Side-chain preferences of a minibinder against a YciI-like protein

The target was a YciI-like protein from Alteromonadales.

Target sequence: MLVQFNCIDHPSSMQNIRLEHLGAHLAWVEENMANICVAGPLKDNGEIVGSLYVLATEGIDEAKAILFSDPYYLANIWQTVTIHEFNAYAGNWVGGKNWPT

Starting minibinder sequence: NLRIRRLVARLRRLQAAGELTPNQLQQLVQLYMAAFANARSKAEEREVVASMRRVLGEFGYGEQFARYLDALQRRANQ

The predicted pose of the binder on its target:
Amino acid sequence: MLVQFNCIDHPSSMQNIRLEHLGAHLAWVEENMANICVAGPLKDNGEIVGSLYVLATEGIDEAKAILFSDPYYLANIWQTVTIHEFNAYAGNWVGGKNWPT
Amino acid sequence: NLRIRRLVARLRRLQAAGELTPNQLQQLVQLYMAAFANARSKAEEREVVASMRRVLGEFGYGEQFARYLDALQRRANQ
């Protein structure tokens, strides 16, 4: 299944804390690459305001366990983390069109 | 990579002046990530990892990035 995480940074800038944990975060990404469909920062006016993840796992509890081991999560960078199952029906990252019919 | 060489030269000057910022180091990491992704051979991947390890070590970031660079090295050696 695919699980989408929308992670929103605390209102104060988290840039320094993100840099402090960047090396560990990138190592976590490499270690979990098989489960990561996409991961990256969200930006507003050139400023990082959050992170977006889509994980592929057997269930939502496995996806949570992976995400909650991210050094960025452990460093309390995010004010909110919202979690939804996702269906990749369309997009050039998923072969163009893939919706049910 | 000419973009990386130019940025490294600028960062050395900024570090010597006590003006190096976290955002500038993040830009350097992003350029190295792109260079690794765009490498056209395993040999080029290994060259990128070796350069990244040396340059980040120069700026005092060697330990922080060691696990990441080891993971990239393993992929470059496959």

All structures and changes in binding described here were computed, and none was measured.

The first candidate changed binder Phe65 to Tyr and Arg75 to Ala, and was disfavored by the calculation. In the binder's fourth helix, Phe65 had rested against target Leu22 and Gly23, and Arg75 had formed a salt bridge with target Glu30. Tyrosine kept only Gly23, alanine made no lasting contact, and binder Val29 and Gln64 also lost their contacts. Either mutation could have been responsible, and the starting design remained the current lead.

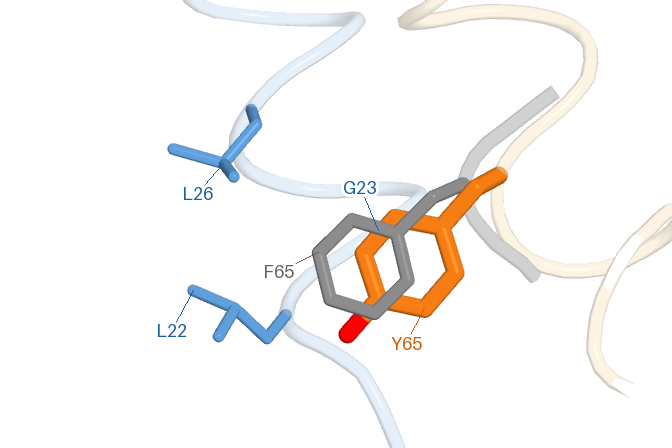
Binder Phe65 to Tyr, with the old side chain in gray, the new one in orange, and target Leu22, Gly23 and Leu26 in blue. Here and below, any dashes link polar atoms that lie close in one sampled model; the text goes by what most predictions agree on, which may be fewer bonds.

Mutating binder Gln64 to Ile was predicted to be damaging. Glutamine had hydrogen-bonded to the backbone of target Gly23, whereas isoleucine lay against target Glu20, and binder Ala71 lost touch with target Glu30. The site probably suited a side chain capable of hydrogen bonding.

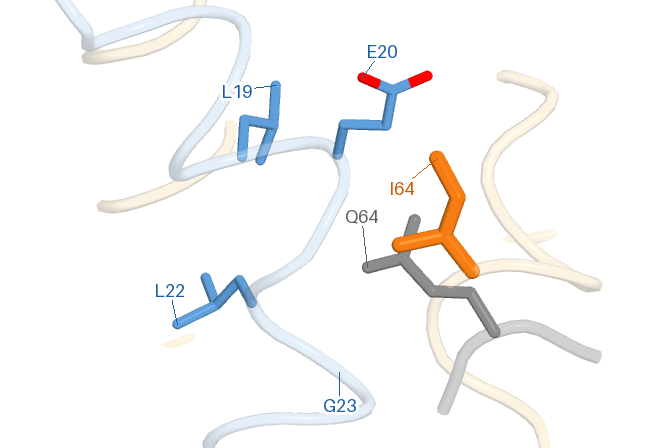
Binder Gln64 to Ile, near target Glu20 and Gly23.

With binder Phe65 to Leu and Tyr68 to Lys, the modelled interface deteriorated sharply. The rings had together covered target Leu22, Gly23, Leu26, Ala27 and Glu30, and without them the binder could not be placed reliably. Loss of aromatic packing was a plausible cause, although the two effects could not be separated.

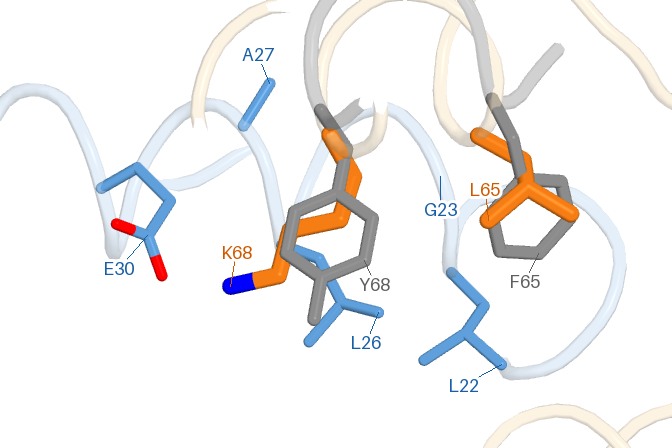
Binder Phe65 to Leu and Tyr68 to Lys, overlaid on the earlier pose beside target Leu22, Gly23, Leu26, Ala27 and Glu30.

Changing binder Ala71 to Leu was predicted to be advantageous. Alanine, in the fourth helix, had reached only target Glu30, while leucine also met Ala27 and Glu31, presumably covering the methyl group of Ala27 and the nonpolar stems of the glutamates. Binder Gln64 meanwhile moved its hydrogen bond from target Gly23 to Glu20. This candidate became the current lead.

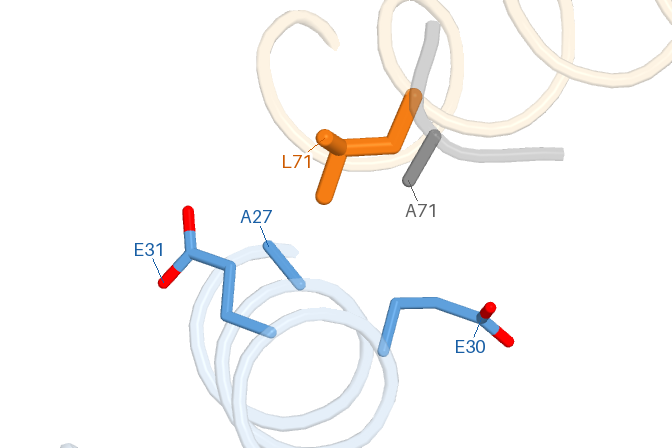
Binder Ala71 to Leu, with target Ala27, Glu30 and Glu31.

Binder Ala17 to Gly and Arg54 to Glu, in the first and third helices, were predicted to be tolerated, with essentially no change. Neither position engaged the target steadily before or after, and contacts elsewhere were both gained and lost. The mutations were not carried forward.

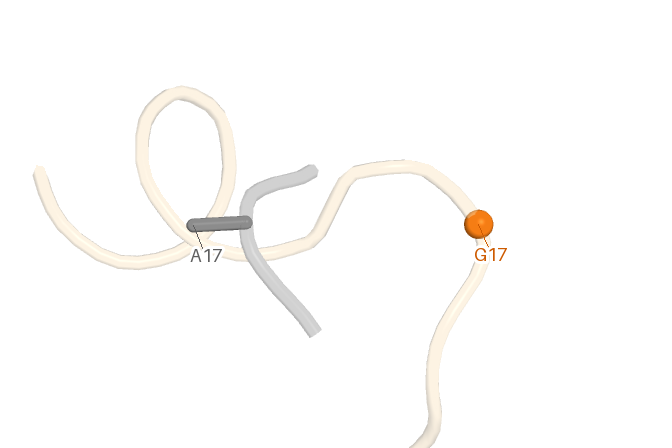
Binder Ala17 to Gly, with the old binder overlaid on the new pose and no target residue close enough to draw.

A candidate carrying Leu72 to Phe was less likely to bind, by the model. Leucine, in the binder's fourth helix, had only grazed target Glu30, and phenylalanine settled against it more fully. The contacts did not explain the result.

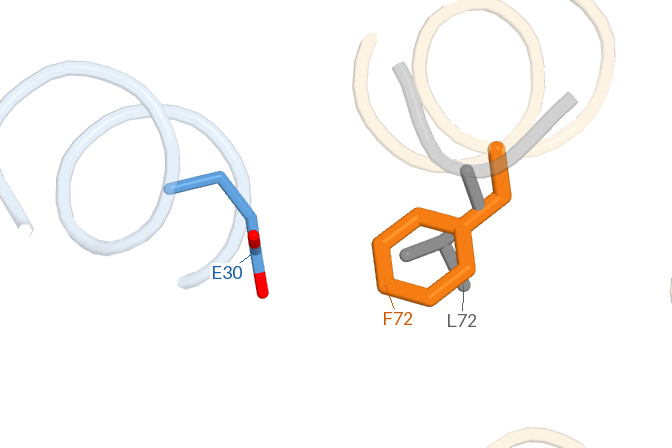
Binder Leu72 to Phe, beside target Glu30.

The mutation of binder Tyr68 to Asn was strongly disfavored by the calculation. Tyrosine had spanned target Gly23, Leu26, Ala27 and Glu30, and with asparagine no dependable binding arrangement emerged. Glycine and alanine leave room on a helix surface for a broad ring, and a short polar amide probably could not fill that space.

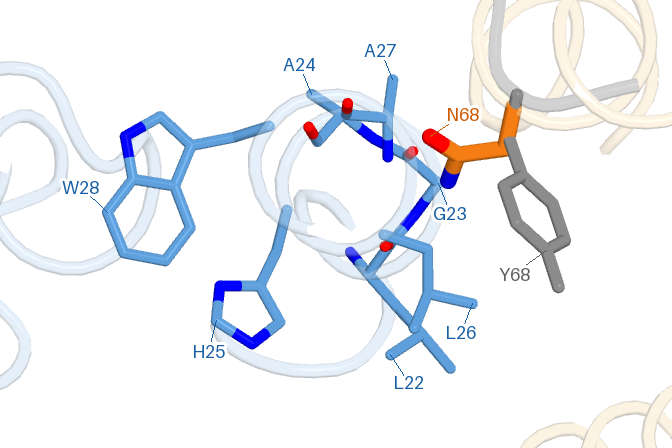
Binder Tyr68 to Asn, superimposed on the earlier pose along target Leu22 through Trp28.

In the binder's second helix, Pro22 to Leu was predicted to be severely damaging. Proline had fitted against target Gln15, Asn16 and Leu19. Leucine lost Gln15, and the hydrogen bond from binder Gln64 to target Glu20 disappeared. The compact ring of proline restrains the backbone and may have helped to position this helix.

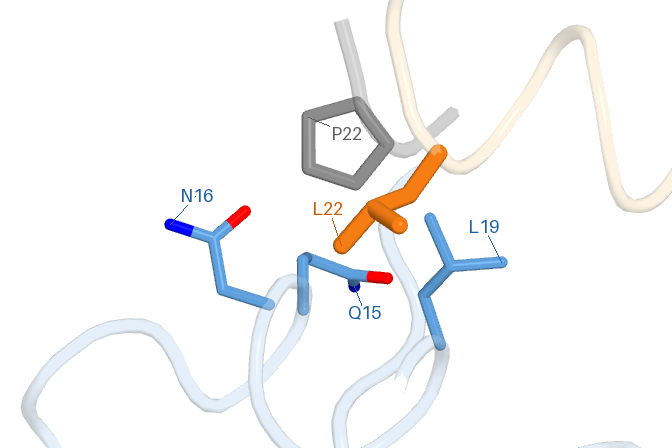
Binder Pro22 to Leu, with target Gln15, Asn16 and Leu19.

When binder Gln64 to Asn was combined with Leu71 to Ile, the modelled interface improved. Glutamine had touched and hydrogen-bonded to target Glu20, and the shorter asparagine bonded to that residue's backbone. Isoleucine preserved the contacts with target Ala27, Glu30 and Glu31, while binder Arg75 gained packing against target Glu30. Neither mutation could be credited alone, and both passed into the current lead.

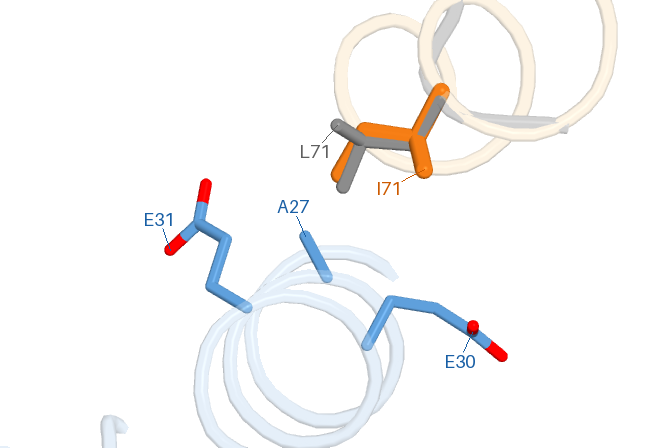
Binder Leu71 to Ile, with target Ala27, Glu30 and Glu31.

Binder Phe65 to Asn with Arg67 to Asp gave a candidate far less likely to bind, by the model. Phe65 had covered target Leu22 and Gly23, and Arg67 had lain over target Ala27 and paired with Glu31. The new complex could not be modelled with confidence. Lost hydrophobic surface and a negative charge near target Glu31 may both have contributed.

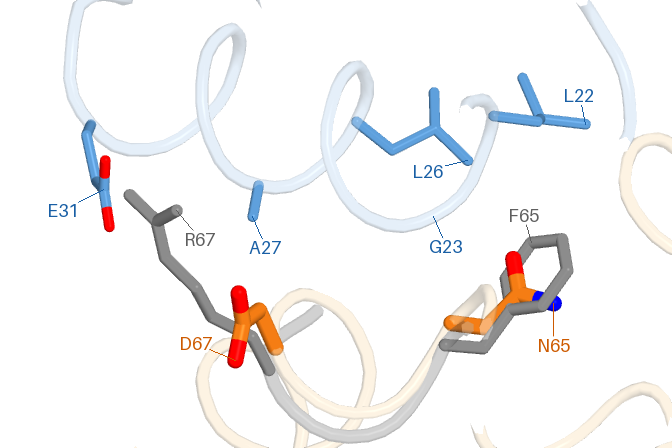
Binder Phe65 to Asn and Arg67 to Asp, placed on the earlier pose near target Leu22, Gly23, Ala27 and Glu31.

The second-helix mutations Asn23 to Asp and Met33 to Gln were heavily disfavored by the calculation. Binder position 23 gave up a marginal contact with target Gln15, and glutamine only brushed target Leu26, against which methionine had packed. Binder Pro22 also lost target Asn16. A polar amide was plausibly a poor partner for leucine, but it was not tested alone.

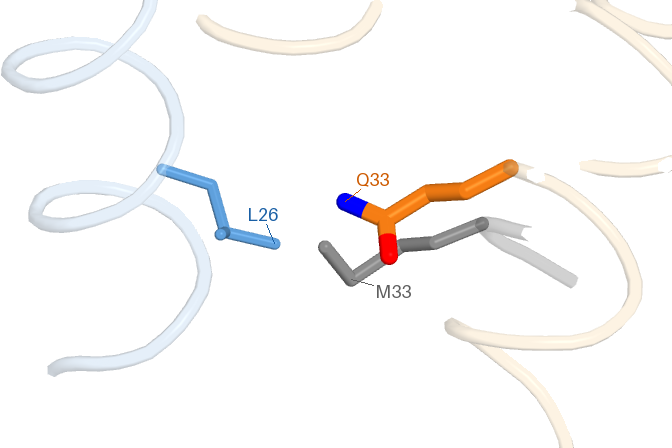
Binder Met33 to Gln, beside target Leu26.

After binder Phe65 to Val and Arg75 to Asp were introduced, the modelled interface deteriorated greatly, and no trustworthy placement remained. Valine was probably too short to replace the ring over target Leu22 and Gly23. Aspartate, for its part, would be expected to repel target Glu30, the former salt-bridge partner of Arg75.

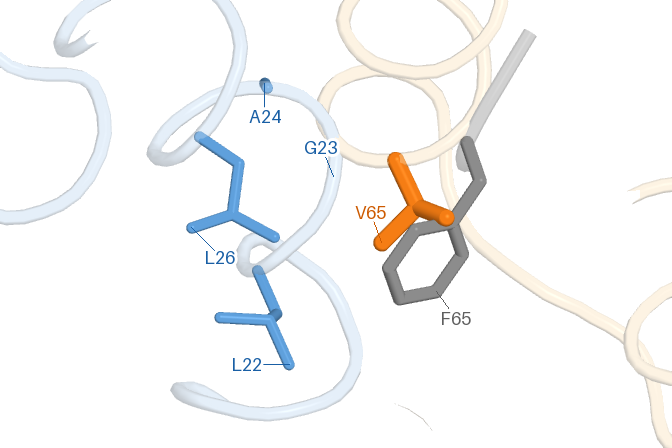
Binder Phe65 to Val, overlaid on the earlier pose with target Leu22, Gly23, Ala24 and Leu26.

Binder Gln30 to Glu was predicted to be tolerated, without clear gain or loss. Neither side chain made a persistent target contact from this second-helix position, and the current lead was kept.

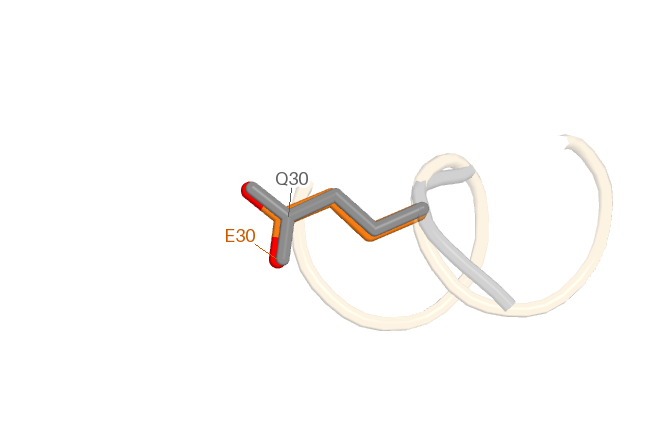
Binder Gln30 to Glu, with no target residue near enough to show.

Pairing binder Gln26 to Ile with Gln30 to Glu was favored by the calculation. Gln26 had skimmed target Gln15, Arg18, Leu19, Leu22 and Ile48, whereas isoleucine sat firmly against Leu19 and Leu22. Binder Glu30 now formed a salt bridge with target Lys43, and binder Asn23 gained packing and a backbone hydrogen bond with target Gln15. Since the glutamate alone had been neutral, the gain appeared to require isoleucine, whose hydrophobic fit may also have helped the salt bridge form. Both mutations entered the current lead.

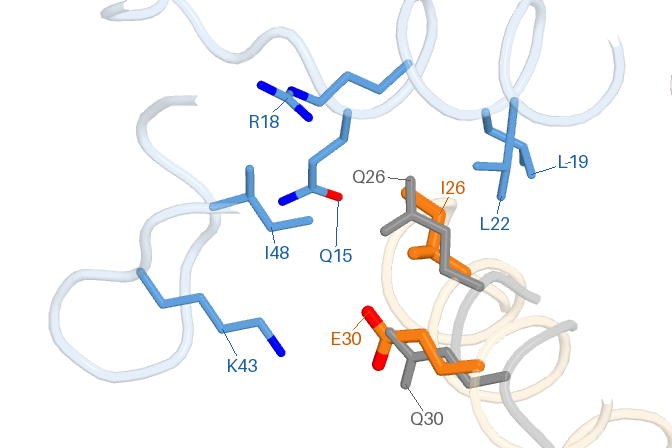
Binder Gln26 to Ile and Gln30 to Glu, with target residues including Leu19, Leu22 and Lys43.

Together, binder Pro22 to His and Asn64 to Glu were predicted to be damaging. Histidine retained the partners of proline. Glutamate exchanged the hydrogen bond to the target backbone at Glu20 for bonds at Gly23 and Ala24, and lay along Glu20, His21 and Gly23. However, binder Asn23 lost its backbone bond with target Gln15, and binder Ile26 parted from target Leu22. These second-helix losses may have outweighed the additions.

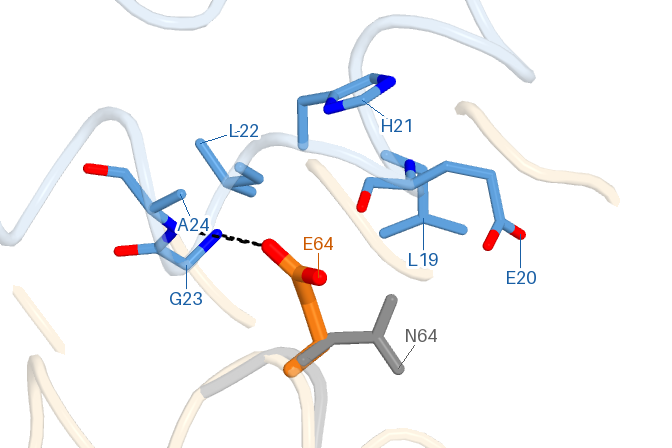
Binder Asn64 to Glu, alongside target Leu19 through Ala24.

Binder Pro22 to Trp and Glu30 to Trp made binding much less likely, by the model. Trp22 still met target Gln15, Asn16 and Leu19, but Trp30 traded the salt bridge with target Lys43 for a glancing contact with target Leu22. Binder Asn23 also let go of target Gln15, suggesting that the added bulk disturbed the seating of the second helix.

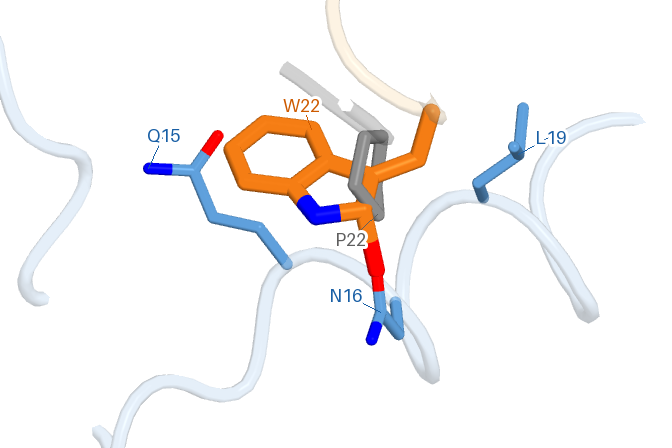
Binder Pro22 to Trp, with target Gln15, Asn16 and Leu19.

Mutation of binder Leu25 to Glu was predicted to be highly damaging. Both side chains contacted target Leu19, but the backbone hydrogen bond between binder Asn23 and target Gln15 was lost. Holding a carboxylate against a hydrophobic side chain probably carried a cost in lost hydration, even though the contact persisted.

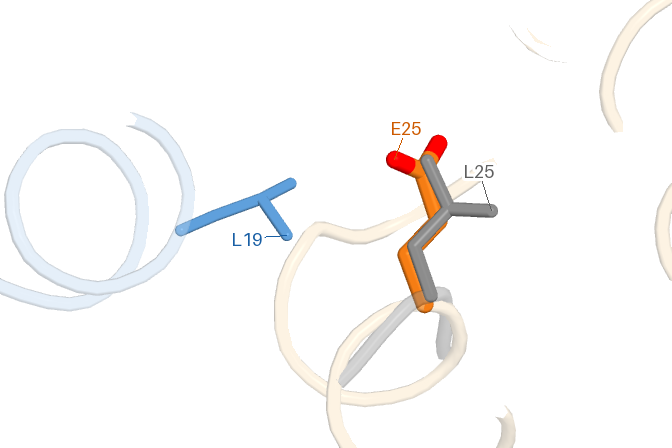
Binder Leu25 to Glu, beside target Leu19.

The best design overall carried Gln26 to Ile, Gln30 to Glu, Gln64 to Asn and Ala71 to Ile relative to the start. It was strongly favored over the starting design by the calculation, and its interface was predicted with confidence.

Final minibinder sequence: NLRIRRLVARLRRLQAAGELTPNQLIQLVELYMAAFANARSKAEEREVVASMRRVLGEFGYGENFARYLDILQRRANQ

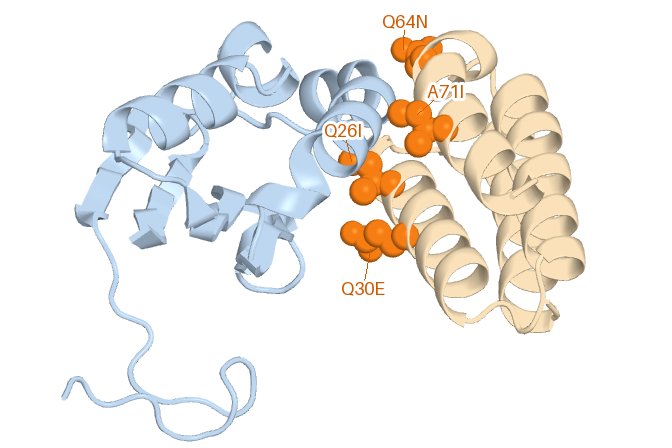
The final complex, with the target in pale blue, the binder in pale orange and the side chains that differ from the start as orange spheres.

The predictions favored a binder whose second and fourth helices covered the nonpolar strip formed by target Leu19, Leu22, Gly23, Leu26 and Ala27. On the binder's second helix, this meant proline at position 22 and hydrophobic side chains at 25, 26, 29 and 33. On the fourth, it meant aromatic rings at 65 and 68, accompanied by Tyr61, and leucine or isoleucine at 71. Around this core, the preferred design had a hydrogen-bonding amide at 64, arginines at 67 and 75 opposite target Glu31 and Glu30, and glutamate at 30 opposite target Lys43.

Single mutations argued most directly against leucine at binder position 22, glutamate at 25 and asparagine at 68, and less strongly against isoleucine at 64 and phenylalanine at 72. The calculation also disfavored replacing Phe65, Met33 or either interface arginine, although that evidence came only from paired mutations, and the roles of Val29 and Tyr61 rested on their modelled contacts alone.